# Notebook: fitting a three-helix minibinder to thioredoxin

Target, thioredoxin from an actinomycete: MGLRSIDSPRRRPAPTTAHLTDSAGVTHVLTLEPRTLIVAVKSNCDGCRPFVEDLSIEFSDWRLIVVTRDPKPPEAGHRTVWFAPELMDDLEVVSAPFFVALDGSPLNVVTEGVVFAPEQVAREISEF
Starting binder, 64 residues: MSLEEAVELIMRRLRRIYGRGPDEEADRILEEYLRELRREFKGVEEAARELREHAERVKKAPRL

Predicted complex (target, then binder):
Amino acid sequence: MGLRSIDSPRRRPAPTTAHLTDSAGVTHVLTLEPRTLIVAVKSNCDGCRPFVEDLSIEFSDWRLIVVTRDPKPPEAGHRTVWFAPELMDDLEVVSAPFFVALDGSPLNVVTEGVVFAPEQVAREISEF
Amino acid sequence: MSLEEAVELIMRRLRRIYGRGPDEEADRILEEYLRELRREFKGVEEAARELREHAERVKKAPRL
Repeated sequence: MGLRSIDSPRRRPAPTTAHLTDSAGVTHVLTLEPRTLIVAVKSNCDGCRPFVEDLSIEFSDWRLIVVTRDPKPPEAGHRTVWFAPELMDDLEVVSAPFFVALDGSPLNVVTEGVVFAPEQVAREISEF
Repeated sequence: MSLEEAVELIMRRLRRIYGRGPDEEADRILEEYLRELRREFKGVEEAARELREHAERVKKAPRL
């Protein structure tokens, strides 16, 4: 067994819809599309700050959706953070900051993991 | 594959397995990676130390 075969994780199915709730408590139903990047954040999470506070962060042609289980009032100059506990359950997200990259037809999780900086996310998704 | 490429590949995998599953299973997978790394390259002890430090950092990620 070589290094590449050990690192060839099985891709798992992704949900096709998400319920995203904004700061006003309004729930939007979104069809998840290929090349969607979900980043899960939480309160009291230093590693999460760049994903919320740095509006200059972009991931090429990936659509970024930042989600949480612990909603906070919106802050000027911060990225929208959606309250989406059901999506996080469906994606089996148990730590933060954690990214999940969705792509393919049918939609699947192509890569995922804990990250410490947005540059790590960009590096991991650059192969897709 | 260069040693640098192999280390990067293992670091990505560690962020997935420790961030999602039981640490005991992830520890076992890490040891498999380290055995294979030592088999394919010479002089890898600094890289192995970096990989173990990385695994410890991933274990400390806040849980939801």

Thioredoxin is a small redox protein that reduces disulfide bonds in other proteins. Every structure and outcome below is computed, not measured: each effect comes from comparing how a structure prediction model scores the interfaces. Whether any of these designs binds in reality is unknown.

The site combines several kinds of surface. The target's N-terminal stretch supplies L3, R4, I6 and D7. Strand residues E112, G113 and V114 lie beside F116, and the loop from E92 to P97 offers exposed backbone. Acidic E124 sits on a helix near the C-terminus, with R123 next to it.

The starting binder meets this surface mainly with helix 1 and its C-terminal tail. On helix 1, R12 and R15 form salt bridges with target E127 and E124, while R20 bridges target E92 and E112. On helix 2, Y33 packs on target I6. In the tail, L64 packs around target K42 and V94 and pairs with V94 backbone to backbone.

The running best begins as this starting design. A variant replaces it only when it is predicted to be better.

## Trial 1: R12W/R15L

Annotation for R12W/R15L: predicted affinity-enhancing. The pair becomes the running best.

Both positions lie on helix 1. R12 packs on target E124 and bridges E127; W12 gives up that bridge and packs on Q120 and E124. R15 bridges E124 and also bonds to the backbone of V114 through its side chain. L15 loses both interactions but packs on G113, V114 and F116, keeping the backbone-to-backbone bond with V114. Nearby, R16 gains a salt bridge with target D7, while E8 loses its bridge to R123. A likely reason is that nonpolar side chains suit the V114/F116 surface better than charged ones, though the two changes are not separated here.

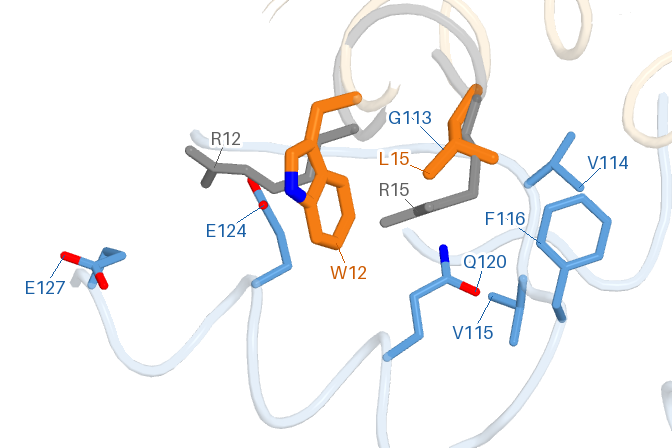
R12W/R15L on helix 1, with the old side chains gray, the new ones orange, and target residues including V114, F116, Q120 and E124 blue. Throughout, dashed lines are the polar contacts of just the one model drawn; the discussion ignores those that don't recur across predictions.

## Trial 2: R63W

For the R63W variant, binding to the target probably deteriorates, and by a large margin. The running best stays R12W/R15L.

R63 sits in the C-terminal tail, where it only grazes target K42, V94 and S95. With tryptophan there, the model finds no placement it trusts, so no new contacts can be read. The bulk of the indole may be hard to fit in this part of the tail, but that is only an inference.

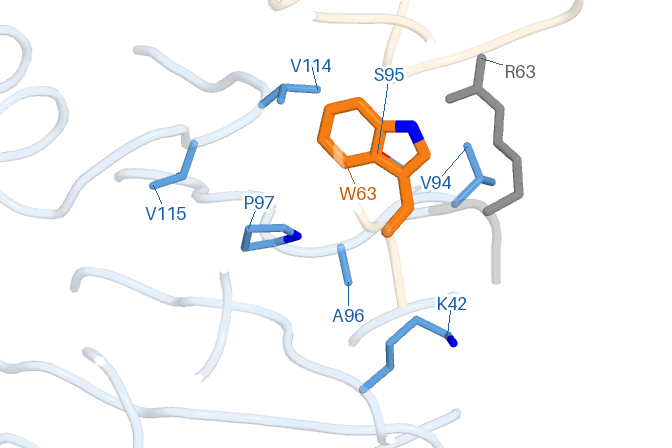
R63W laid onto the earlier design's pose, near target K42, V94, S95 and A96.

## Trial 3: L15W

The L15W interface is likely far worse than that of the running best, which is kept.

L15 packs on target G113, V114 and F116 from the middle of helix 1. Tryptophan is also hydrophobic but much larger, and the predicted complex is no longer reliable enough to say what it touches. Size is the likeliest problem, since the greasy character is preserved.

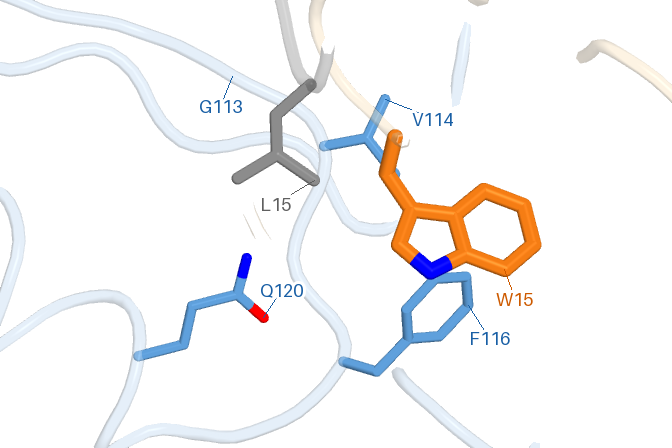
L15W on helix 1, near target G113, V114, F116 and Q120.

## Trial 4: V58I

Annotation for V58I: predicted affinity-neutral. The running best does not change.

V58, on helix 3, packs on target V114 and F116. Isoleucine packs on the same two residues. The extra carbon adds no new contact, which fits the flat result.

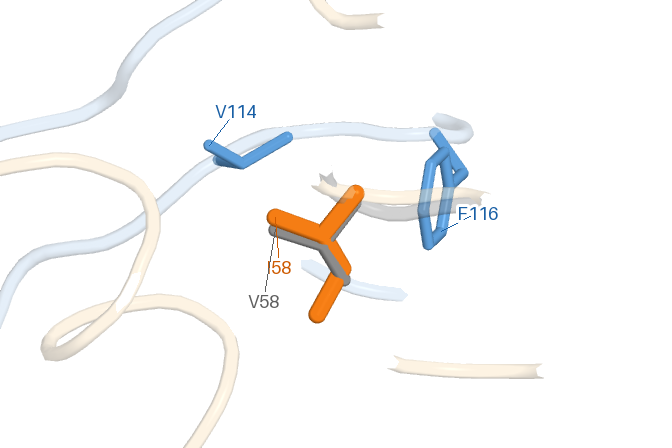
V58I on helix 3, against target V114 and F116.

## Trial 5: E36Y/L64V

For the E36Y/L64V variant, binding to the target probably deteriorates strongly. The running best is retained.

E36, on helix 2, packs on target G2, L3 and I6. L64, at the end of the tail, packs on K42, V93, V94 and S95 and pairs with the V94 backbone. The model offers no trustworthy arrangement for the double variant, so neither new side chain can be assigned contacts. The result cannot be pinned on either change alone.

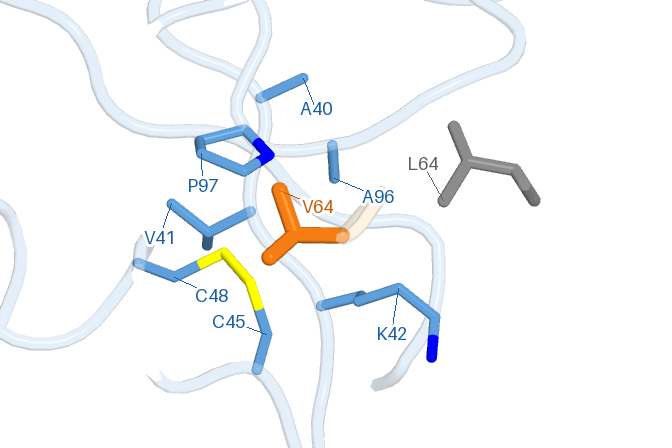
L64V laid onto the earlier design's pose, near target K42, A96 and P97.

## Trial 6: A61V

The A61V interface is likely better than that of the running best. The change is carried forward, joining R12W/R15L.

A61 begins the binder's tail and packs on target V114. The larger V61 still reaches V114 and adds A96. Elsewhere, E8 regains its salt bridge with target R123 and W12 also packs on R123, while R20 loses a bond to the backbone of L91. The modest increase in nonpolar surface plausibly suits the small hydrophobic residues on the target here.

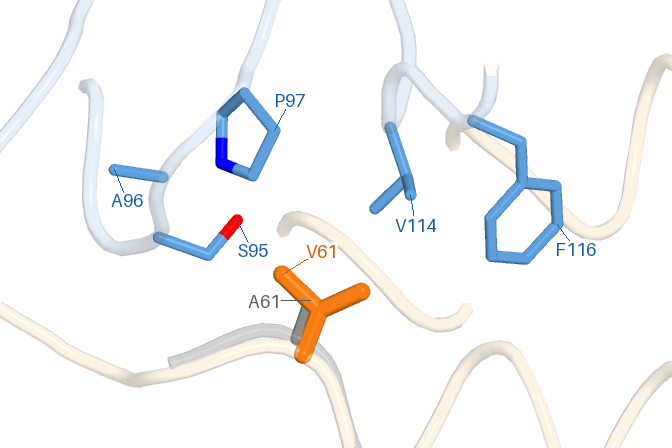
A61V in the binder's tail, near target S95, A96, V114 and F116.

## Trial 7: L64V

Annotation for L64V: predicted affinity-enhancing. It is added to the running best, which now carries R12W, R15L, A61V and L64V.

This is one of the changes from trial 5, now made alone and with V61 already present. V64 gives up L64's contact with target V93 but still packs on K42, V94, S95 and A96, and it keeps the backbone pairing with V94. R63 gains a hydrogen bond to S95, while R20 stops packing on F98. The smaller side chain appears sufficient here, although the contacts do not fully explain the gain. The contrast with trial 5 casts suspicion on E36Y without proving its role, because the background also differs.

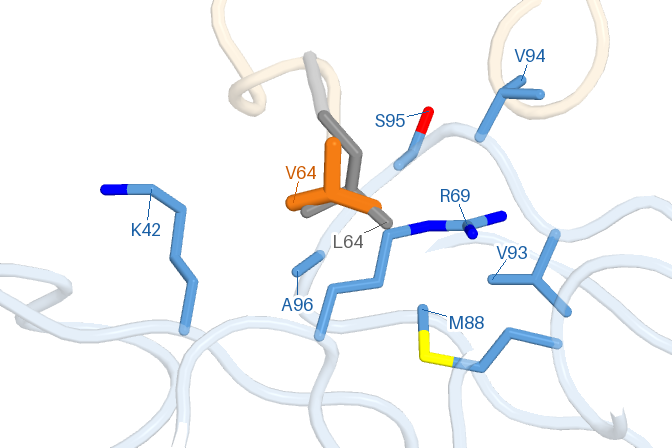
L64V at the end of the binder's tail, near target K42, V93, V94, S95 and A96.

## Trial 8: L15R/V44T

For the L15R/V44T variant, binding to the target probably persists unchanged. The running best stays in place.

R15 exchanges L15's packing on target G113 for a salt bridge with E124 and a side-chain bond to the backbone of V114. It still packs on V114 and F116. V44 lies in a loop without steady target contact, and T44 is the same. In the tail, V61 and V64 both lose A96, while V64 picks up M88 and V93. The gains and losses may roughly cancel.

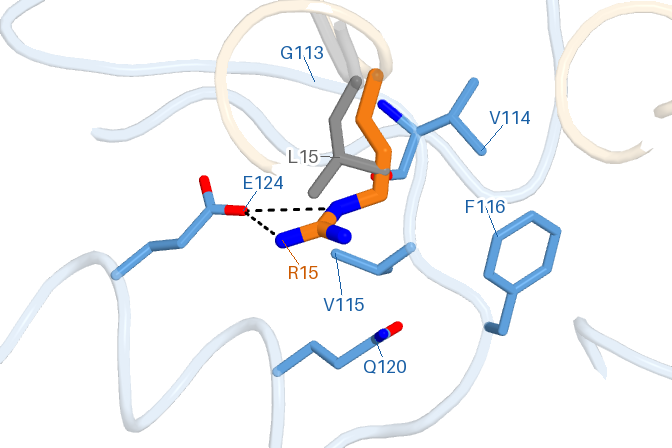
L15R on helix 1, near target G113, V114, F116 and E124.

## Trial 9: W12T/I17R

The W12T/I17R interface is likely far worse than that of the running best, which remains.

W12 packs on target E124; the small T12 hardly reaches it. I17 packs on D7, and R17 forms a salt bridge with D7 instead. However, R16 loses both its own bridge to D7 and its bond to the D7 backbone, so the acidic partner has in effect changed hands. Losing the broad aromatic surface at position 12 may contribute, but the changes are not isolated.

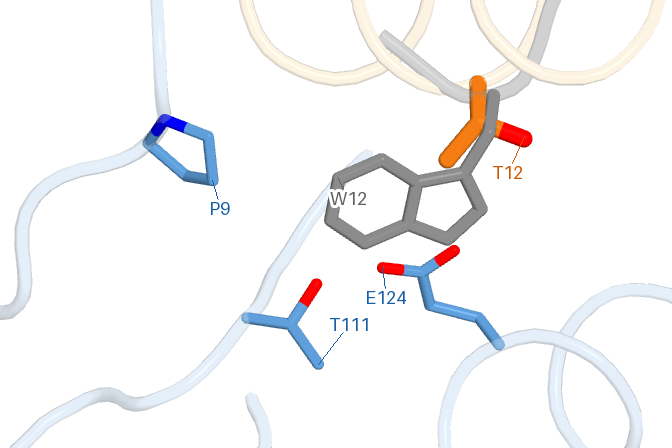
W12T on helix 1, near target P9, T111 and E124.

## Trial 10: R16L

Annotation for R16L: predicted strongly affinity-reducing. The running best is unchanged.

R16 forms a salt bridge with target D7, bonds to that residue's backbone, and packs on P9 and E112. Leucine can supply neither the charge nor the hydrogen bond, which probably matters beside two acidic residues. The variant's pose is too uncertain to show what L16 does instead.

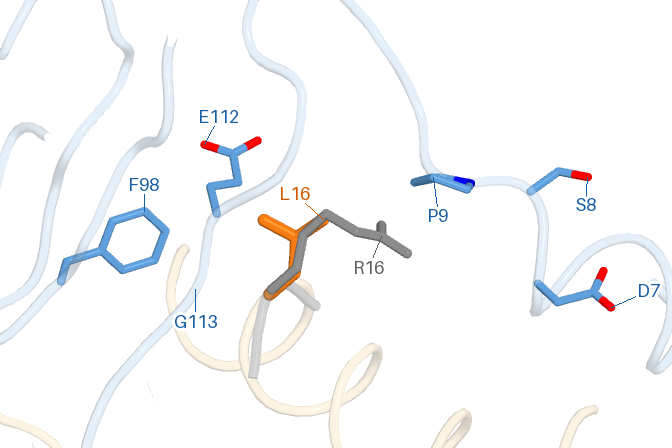
R16L on helix 1, near target D7, P9, E112 and G113.

## Trial 11: E8P/L15V

For the E8P/L15V variant, binding to the target probably deteriorates by a wide margin. The running best holds.

E8 forms a salt bridge with target R123, and P8 has no steady contact. L15 covers G113, V114 and F116 and pairs with the V114 backbone; the shorter V15 keeps only packing on V114. M1 and L9 also lose target R4. Lost charge pairing and lost nonpolar coverage both fit the decline, and their shares cannot be separated.

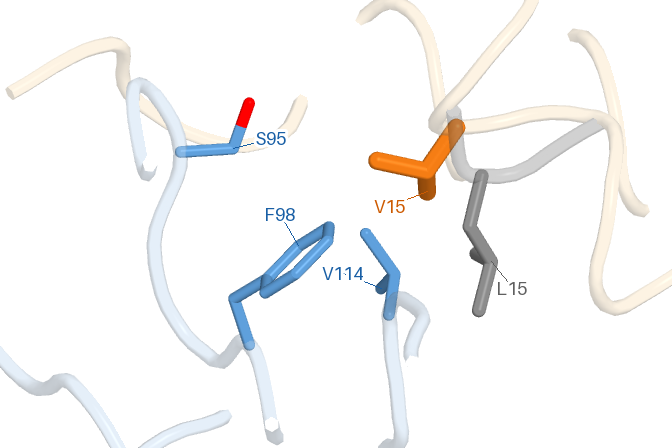
L15V on helix 1, with the old binder laid onto the new pose, near target S95, F98 and V114.

## Trial 12: L9R/E56A

The L9R/E56A interface is likely far worse than that of the running best, which is kept.

L9, near the start of helix 1, packs on target R4. R9 turns to D7 and forms a salt bridge. Meanwhile M1 and R13 lose their contacts with R4, although R20 gains bonds to the backbone of L91 and E92. E56, on helix 3, has no steady target contact before or after its change. Adding positive charge near target R4 may be unfavorable, but the pairing with E56A leaves some doubt.

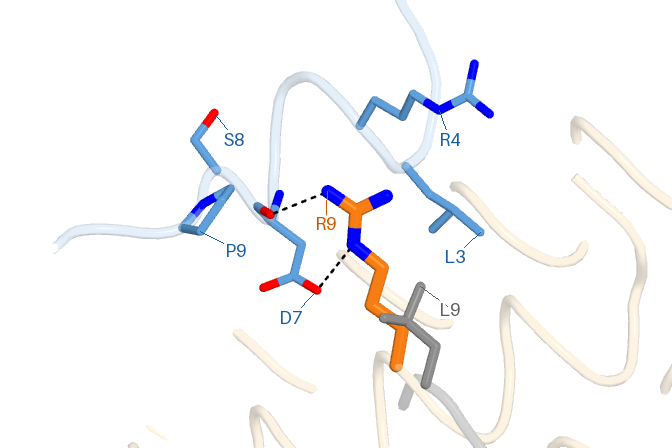
L9R on helix 1, near target L3, R4, D7 and P9.

## Trial 13: W12R

Annotation for W12R: predicted strongly affinity-reducing. The running best stays as it is.

This change restores the starting residue at position 12 within the improved design. R12 recovers its salt bridge with target E127 but loses W12's packing on E124. L15 no longer packs on G113, and R63 loses its bond to S95. Here the aromatic surface seems worth more than the charge pair.

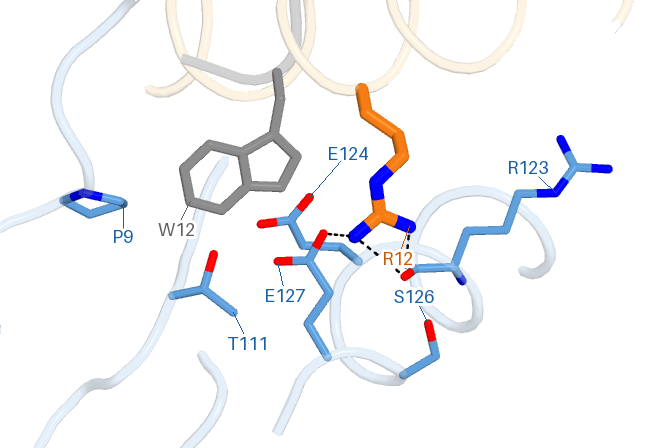
W12R on helix 1, near target P9, R123, E124 and E127.

## Trial 14: L15R

For the L15R variant, binding to the target probably deteriorates greatly. The running best is not replaced.

Alone, R15 bridges target E124 and bonds to the V114 backbone, but loses L15's packing on G113 and F116. W12 shifts from E124 to P9, and L9 loses R4. Trial 8 has the same arginine alongside V44T and comes out level, although position 44 touches nothing on the target. The contacts do not explain that difference, so the size of arginine's penalty remains uncertain.

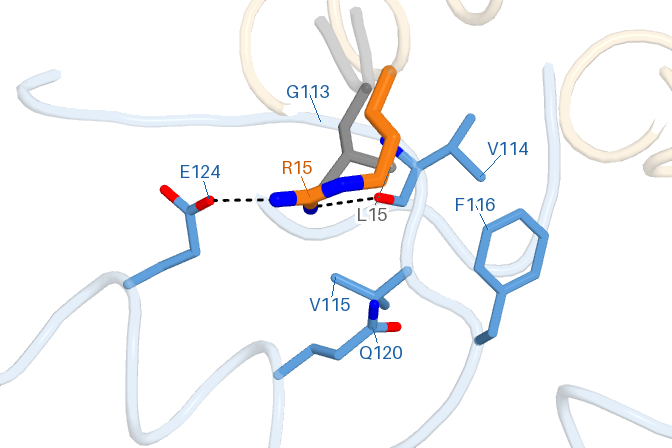
L15R alone on helix 1, near target G113, V114, F116 and E124.

## Trial 15: L37F

The L37F interface is likely far worse than that of the running best, which is retained.

L37, on helix 2, only skims target L3, whereas F37 packs on it properly. Yet L15 loses G113, I17 loses D7 and V61 loses A96. The larger ring may disturb the fit elsewhere, but these contacts alone hardly account for so large a drop.

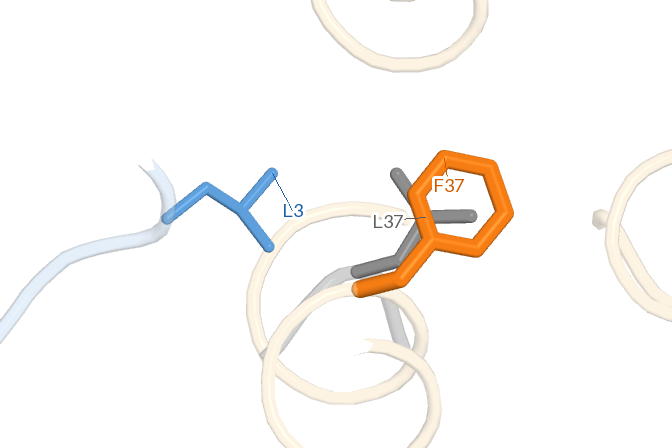
L37F on helix 2, near target L3.

## Trial 16: L15Q/R16H

Annotation for L15Q/R16H: predicted affinity-neutral. The running best remains.

Q15 still packs on target V114 and F116, and its side chain adds a bond to the V114 backbone. H16 gives up R16's interactions with D7 and P9 but packs on E112 and bonds to its backbone. W12 gains F99, E112 and G113, while R13 loses R4 and V61 loses A96. New polar contacts may offset the lost ones, at least for this pair together.

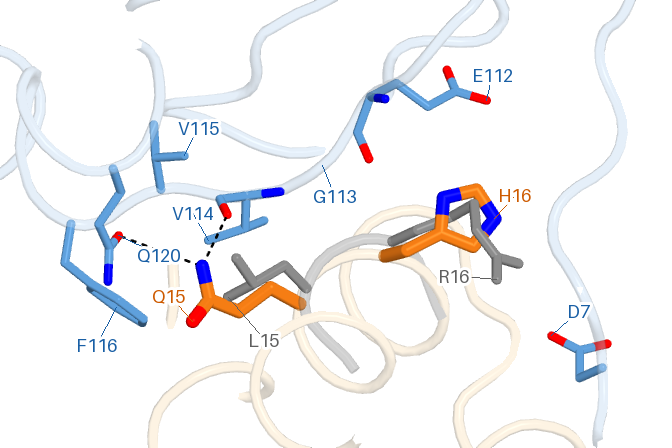
L15Q/R16H on helix 1, near target D7, E112, V114 and F116.

## Trial 17: R20L/P62S

For the R20L/P62S variant, binding to the target probably deteriorates severely. The running best stands.

R20, at the end of helix 1, bridges target E92 and E112, despite having the like-charged target R12 nearby. P62, in the tail, packs on K42 and pairs with the A96 backbone. The variant has no dependable pose, so its contacts stay unknown. Leucine's inability to pair with two acids is a plausible cost, but P62S may share the blame.

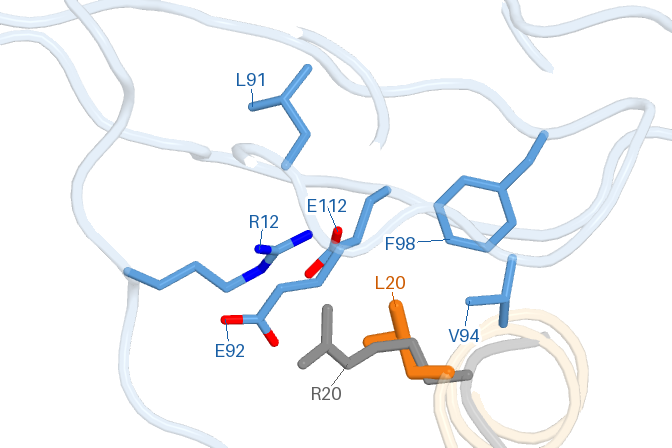
R20L at the end of helix 1, near target R12, E92, F98 and E112.

## Trial 18: G19P

The G19P interface is likely worse than that of the running best, so the change is not carried forward.

G19 uses its backbone to hydrogen-bond to target S95. P19 loses that bond and packs on F98 and V114 instead. W12 also loses E124, and L9 trades R4 for I6. The new nonpolar contacts apparently do not repay the lost polar one.

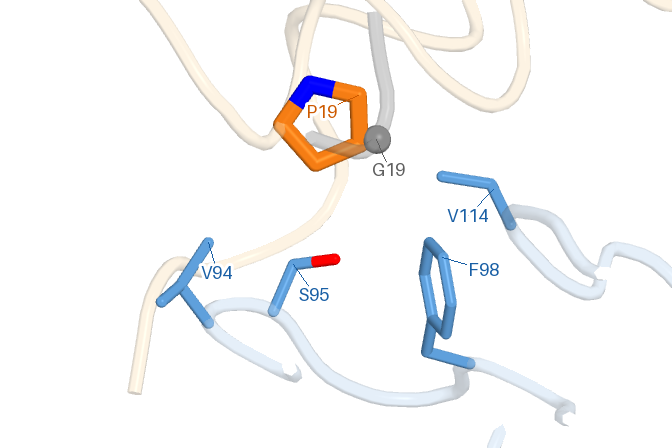
G19P near the end of helix 1, near target V94, S95, F98 and V114.

## The overall best

The best design is the one reached in trial 7, with R12W, R15L, A61V and L64V. It is predicted to be far better than the starting design.

Final binder: MSLEEAVELIMWRLLRIYGRGPDEEADRILEEYLRELRREFKGVEEAARELREHAERVKKVPRV

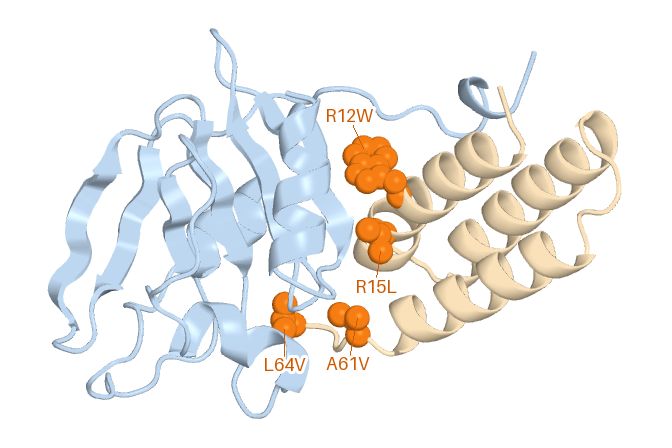
The whole final complex, with the target pale blue, the binder pale orange, and the side chains that differ from the start shown as orange spheres.

## What this target wants from a binder

The predictions favor a helix 1 that is nonpolar where it meets V114 and charged where it meets acids. Position 12 favors tryptophan over arginine beside target E124; threonine also fares badly, though only in a pair. Position 15 favors leucine, which covers G113, V114 and F116. Tryptophan seems too large there, and valine loses coverage in a paired trial. Arginine and glutamine can hold level in pairs, but arginine alone does poorly.

Position 16 wants a polar side chain for D7 or E112: arginine serves well, histidine is tolerated alongside L15Q, and leucine is strongly disfavored. R20 probably matters for E92 and E112, though its only test includes P62S. At position 19, glycine's backbone bond to S95 is worth keeping, and proline is best avoided. Leucine at position 9 looks preferable to added positive charge near R4, with the doubt of a paired change.

In the tail, small branched nonpolar residues work well. Valine is favored at 61, against A96 and V114, and at 64, beside K42 and V94. Position 58 accepts valine or isoleucine. The predictions advise against large aromatics at 63 and 37, and suggest caution with one at 36. More broadly, a new contact is not enough if it costs the established ones around it.